# Minibinder variants against a Caenorhabditis FLYWCH-type domain-containing protein

Target sequence: MPKRVFKPIYAHEGFNLRTVQTLASGDELLHCTQRKTAVKCNALGRRAADGSISILKPHSGHSADDEVAMAKMARIEIKERAQSSGAAPKKILNEMKLKYGARPVTIAGSTSTLGRLISRQRDNKCRVADTVNEANFSKKKRSAKHKSNS

Starting binder sequence: SEGAIADIYEYYDNDDVDDAIRLFRSMSDDDKREVRNNFIDDYLILKRHGDVSEKQIRLIRGIQ

Modelled complex:
Amino acid sequence: MPKRVFKPIYAHEGFNLRTVQTLASGDELLHCTQRKTAVKCNALGRRAADGSISILKPHSGHSADDEVAMAKMARIEIKERAQSSGAAPKKILNEMKLKYGARPVTIAGSTSTLGRLISRQRDNKCRVADTVNEANFSKKKRSAKHKSNS
Amino acid sequence: SEGAIADIYEYYDNDDVDDAIRLFRSMSDDDKREVRNNFIDDYLILKRHGDVSEKQIRLIRGIQ
Repeated sequence: MPKRVFKPIYAHEGFNLRTVQTLASGDELLHCTQRKTAVKCNALGRRAADGSISILKPHSGHSADDEVAMAKMARIEIKERAQSSGAAPKKILNEMKLKYGARPVTIAGSTSTLGRLISRQRDNKCRVADTVNEANFSKKKRSAKHKSNS
Repeated sequence: SEGAIADIYEYYDNDDVDDAIRLFRSMSDDDKREVRNNFIDDYLILKRHGDVSEKQIRLIRGIQ
């Protein structure tokens, strides 16, 4: 499985870290999820096979918040569960509250907001197909297929 | 993109190291300095731990 399709994200000490590559040791190299944003946090982590994370460069430009970090984890898993099962949104949200805590799930969104997120994830297959069809319909007005040498 | 570092990571994360180096060479001196500081610092830390990858070595050689 190509890892770049689903790059794991972790919560650690109130921050979020994303796997970017496998190191020579076999450990995962981690970047703060804010490295590529306007924050430009250069935090660098390493995740061992046992799941422990060590910080090689500290976070900067933003503050730790355990509940916000877990909210991001909860939101990611809500999307995954929405696509992998037909479970009722309430059941998914209750499972996430058990796993991540009630406050992180509330930070991730209100019940109605997260319910819409679940519905949108499930509708994206249809919407992506409809968008492609609409793009093809509109595309009939585009110039001939661009043959750029670049 | 949001800046020089993010632009380099667009290629580097996808293992397009040669393209990352080519982009680096087209950057302003200030942007080159920012990119160097980001990648060389990480490289030196990982080298101390004996844990650099061939991809990192290739990038560092191209942006030194």

Nothing here is measured: all structures and effects on binding are computed predictions.

## 1. D42N and I45K

Binder D42, in helix 3, forms salt bridges with target R35 and K57 and packs against L44. Binder I45 rests on target L56 and K57. Set against the starting design, the variant is a far weaker predicted binder and is dropped. No reliable pose emerges. Removing an acid and adding a base beside target K57 could each be harmful, but their effects cannot be separated.

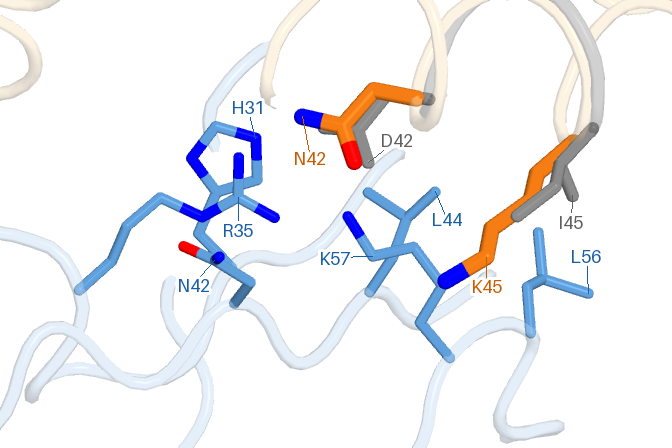
D42N and I45K overlaid on the earlier pose near target R35, L56 and K57, with old side chains gray, new ones orange and target residues blue. In every panel, a dashed line is a polar contact in that particular model; a bond that most other predictions lack is treated as absent in the text.

## 2. D42Y

This mutation replaces only the aspartate bridging target R35 and K57. Predicted binding deteriorates sharply, and the starting design remains the working design. The complex cannot be modelled confidently. A bulky, neutral tyrosine probably suits this basic site poorly.

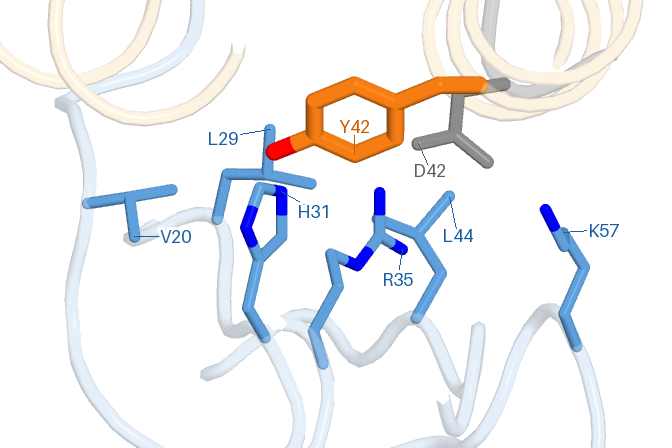
D42Y overlaid on the earlier pose near target R35, L44 and K57.

## 3. E2D and D51E

Binder E2 has no persistent target contact. Binder D51, in a loop, packs against target L23 and S25, hydrogen-bonds to A24 and S25, and pairs with R46, but lies near the acidic D27. Modelled engagement improves, and both mutations enter the working design.

The pose shifts, and D2 also lacks a lasting contact. E51 keeps the hydrogen bonds and salt bridge, adds packing against target R46 and no longer crowds D27. Reduced repulsion may contribute, although neither mutation is tested alone.

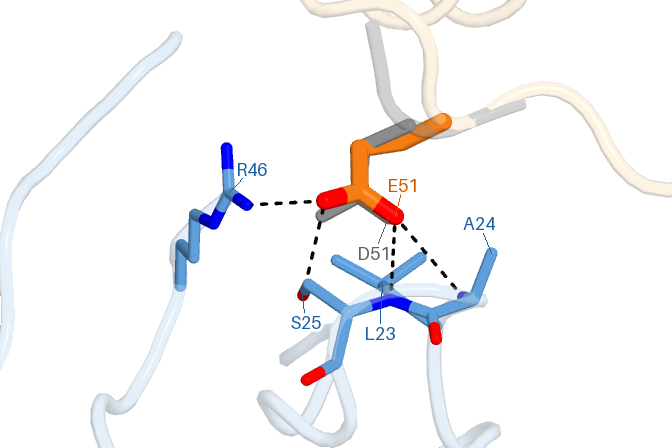
D51E with target L23, A24, S25 and R46.

## 4. L46Y and Q56L

Binder L46, in helix 3, packs against target L29, while binder Q56, in helix 4, grazes target Q21. The variant is predicted to stick far less well than the working design and is discarded. It has no dependable pose. Tyrosine may be too large for the leucine contact, but this pair alone cannot establish the cause.

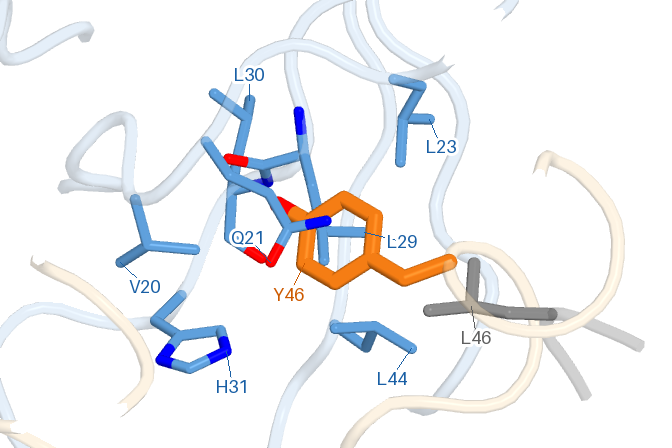
L46Y overlaid on the earlier pose near target L23, L29 and L44.

## 5. Q56L

The glutamine grazing target Q21 now changes on its own. Q56L is predicted to improve binding and is carried forward, which implicates L46Y in the preceding loss.

The leucine likewise only brushes target Q21, but the pose shifts. Binder E10 gains a salt bridge with target K36, and binder Y12 engages target Q21 and H31. Binder Y9 loses its packing on target H31, and both Y9 and N38 lose hydrogen bonds to target R35. The benefit is probably indirect.

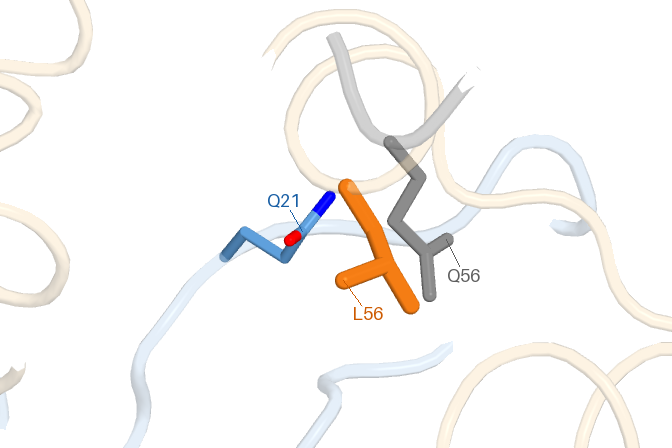
Q56L with target Q21.

## 6. I5F

Binder I5, in helix 1, makes marginal contact with target K40. The I5F variant is a much weaker predicted binder than the working design and is rejected.

The phenylalanine packs against target K40, but binder D13, L46 and V52 lose contacts with target K7, L23 and A24, respectively. The larger ring may gain a local contact by unseating the wider interface.

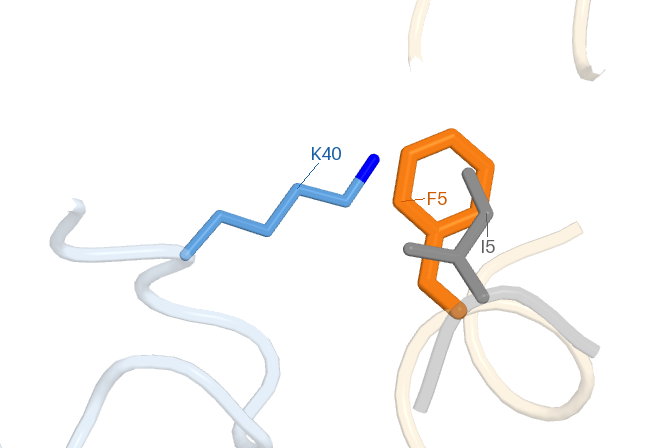
I5F with target K40.

## 7. L56R

Binder L56 lies at the edge of the interface, just reaching target Q21. With arginine here, predicted binding deteriorates greatly, so leucine stays. No trustworthy pose is obtained. Added positive charge may be unwelcome against this basic target, though the slight original contact explains little.

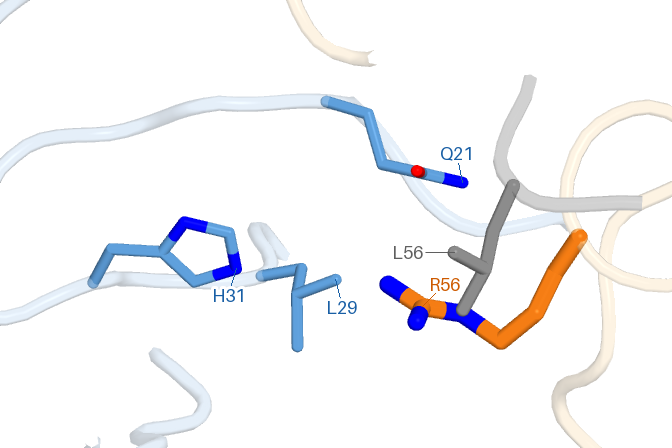
L56R with target Q21, L29 and H31.

## 8. Y9H

Binder Y9, in helix 1, packs against target R35 and K36. Modelled engagement is greatly reduced by Y9H, and the working design is unchanged. The variant's placement is uncertain. Histidine may not reproduce the fit of tyrosine against these long side chains.

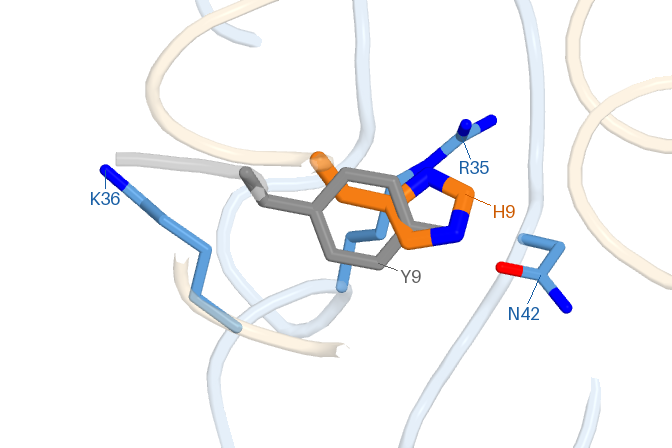
Y9H overlaid on the earlier pose near target R35, K36 and N42.

## 9. Y9F and I45V

These mutations remove the hydroxyl from binder Y9, beside target R35 and K36, and shorten binder I45, which contacts target L56 and K57. The variant is expected to stick far less well than the working design and is set aside. Although both changes are conservative, no convincing pose results, and either could be responsible.

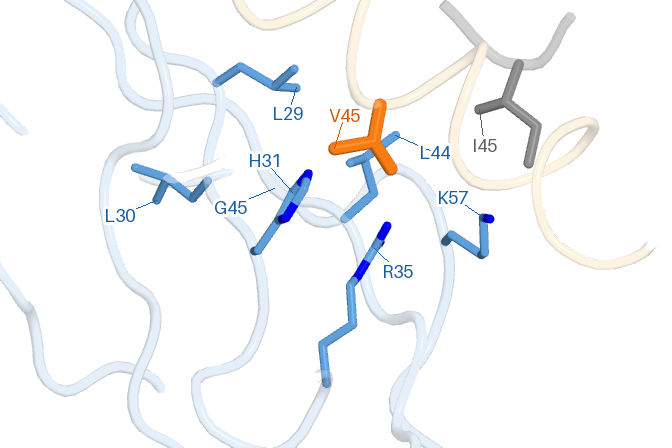
I45V overlaid on the earlier pose near target L44 and K57.

## 10. I45V and I60L

Binder I45, against target L56 and K57, is again shortened, this time alongside binder I60, a helix 4 residue without stable target contacts. The pair is predicted to improve binding and joins the working design.

V45 retains both contacts and L60 stays off the interface, so the contacts do not explain the gain. Tolerance of valine here points to Y9F as the likelier problem in variant 9, suggesting that the tyrosine hydroxyl matters.

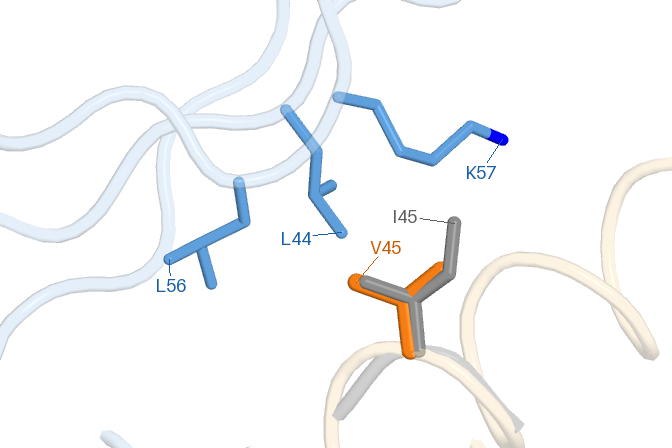
I45V with target L44, L56 and K57.

## 11. D13S

Binder D13, in helix 1, forms salt bridges with target R18 and K36 and a backbone hydrogen bond with K7. The D13S variant is a stronger predicted binder and becomes the working design.

Serine keeps the backbone bond and packs against target V20. Binder E10 now pairs with target R18, and binder N38 gains contacts with target N42 and K57, while binder D15 loses a salt bridge with target K7. A small, neutral residue may fit better beside V20, with E10 compensating for the missing charge.

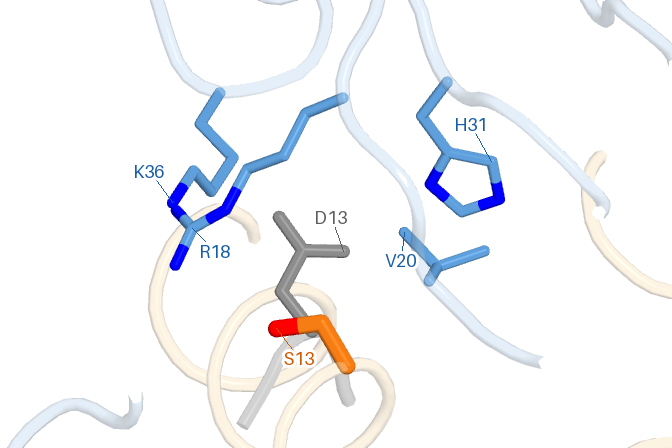
D13S with target R18, V20 and K36.

## 12. D2E

Binder D2 now forms a salt bridge with target K40. On reverting to glutamate, predicted binding is essentially unchanged, and D2 is retained. E2 holds no lasting contact, so this bridge appears dispensable. The result also hints that D51E drove the gain in variant 3.

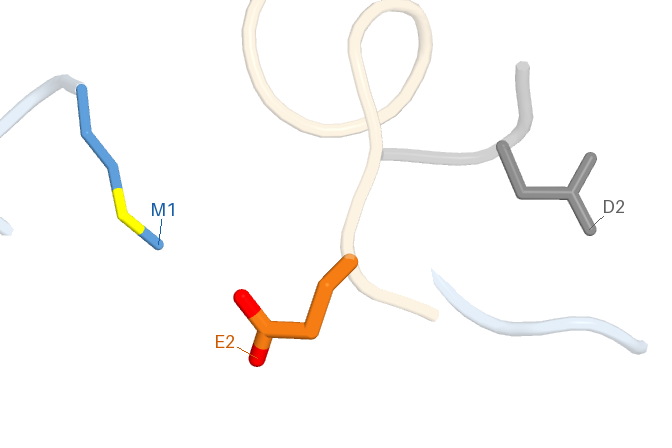
D2E near target M1, with the old binder overlaid on the new pose.

## 13. D42E and E51Y

Binder D42 bridges target R35 and K57 and touches L44. Binder E51 contacts target L23, S25 and R46, and now sits near the like-charged D27. Modelled engagement is comparable to that of the working design, and neither mutation is adopted.

E42 keeps target R35 and L44 and reaches H31, but loses K57. Y51 gives up the salt bridge and S25 bond, packs against target L23, D27, R46 and L56, and hydrogen-bonds to D27 and R46. Gains and losses may cancel, within or between the two positions.

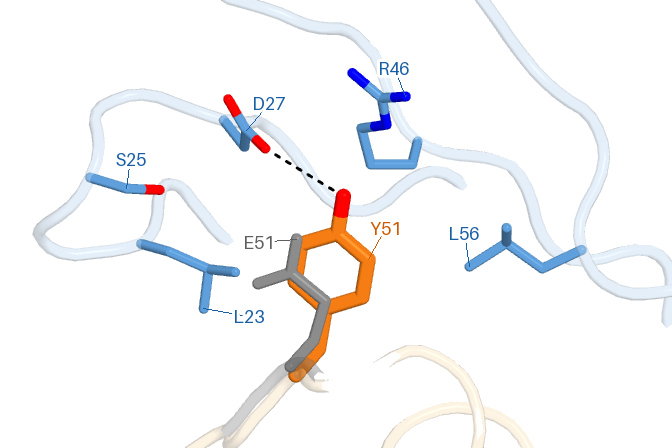
E51Y with target L23, S25, D27, R46 and L56.

## 14. A6E

Binder A6, in helix 1, packs against target K36. The binder bearing A6E is predicted to stick far less well than the working design, so alanine stays.

E6 touches target K36 without forming a salt bridge. Binder E34 loses its packing on target K40, and binder N38 loses target N42. The site probably has too little room for glutamate, despite the complementary charge.

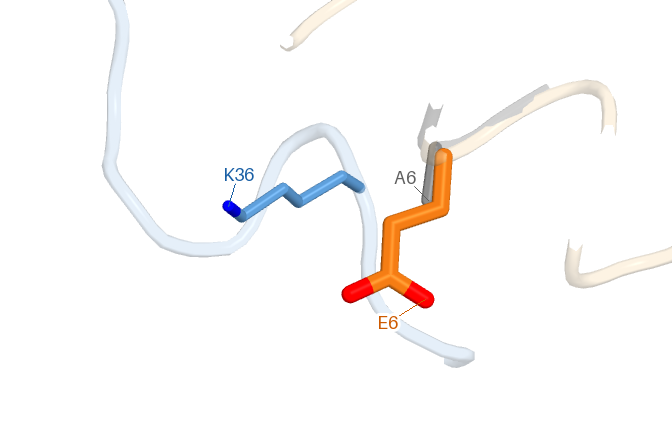
A6E with target K36, with the old binder overlaid on the new pose.

## 15. D41E

Binder D41, in helix 3, pairs with target K57. D41E makes no appreciable difference to predicted binding and is not retained. Glutamate preserves the salt bridge and adds packing against the same lysine, suggesting that either acid serves.

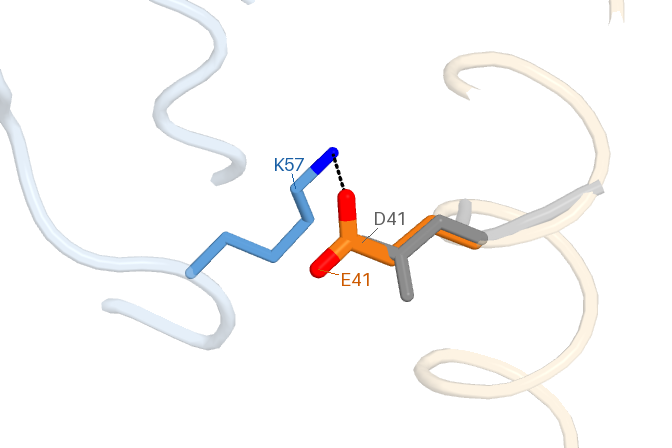
D41E with target K57.

## 16. N38Y

Binder N38, in helix 3, hydrogen-bonds to target N42 and K57 and packs against N42. The N38Y variant is a weaker predicted binder than the working design and is dropped.

Tyrosine instead packs against and hydrogen-bonds to target R35. Binder Y9 gains contact with target H31, but binder A6, E10 and S13 lose contacts with target K36, R18 and V20, respectively. The ring may displace helix 1 while sacrificing the asparagine's polar bonds.

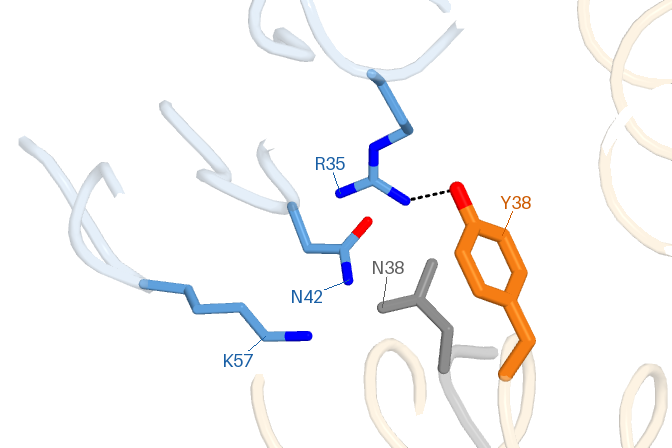
N38Y with target R35, N42 and K57.

## Final design and target preferences

The best design is variant 11, carrying E2D, D13S, I45V, D51E, Q56L and I60L. It has a confidently modelled interface and is predicted to bind far better than the starting design.

Final sequence: SDGAIADIYEYYSNDDVDDAIRLFRSMSDDDKREVRNNFIDDYLVLKRHGEVSEKLIRLLRGIQ

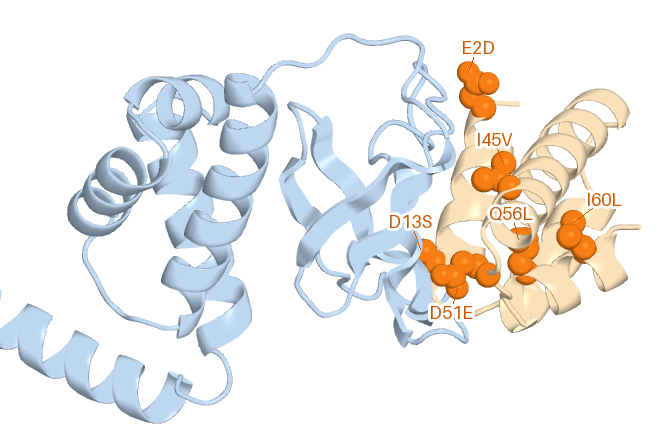
The final complex, with the target pale blue, the binder pale orange and side chains that differ from the start as orange spheres.

The predictions favor acids placed against the target's basic residues: binder position 42 against R35 and K57, 41 against K57, 34 against K40, and 10 against R18 and K36. Binder V45 and L46 supply compact hydrophobic packing against target L23, L29, L44 and L56. Binder loop position 51 accommodates glutamate beside target S25 and R46, or tyrosine when paired with D42E.

Elsewhere in the binder, the models prefer alanine at 6 and tyrosine at 9 against target K36, serine at 13 against target V20, asparagine at 38 against target N42, and leucine at the peripheral position 56. They disfavor aromatic replacements at binder positions 5, 38, 42 and probably 46, arginine at 56, and histidine or probably phenylalanine at 9. Complementary charge appears useful only where the side chain fits, as A6E and D13S suggest.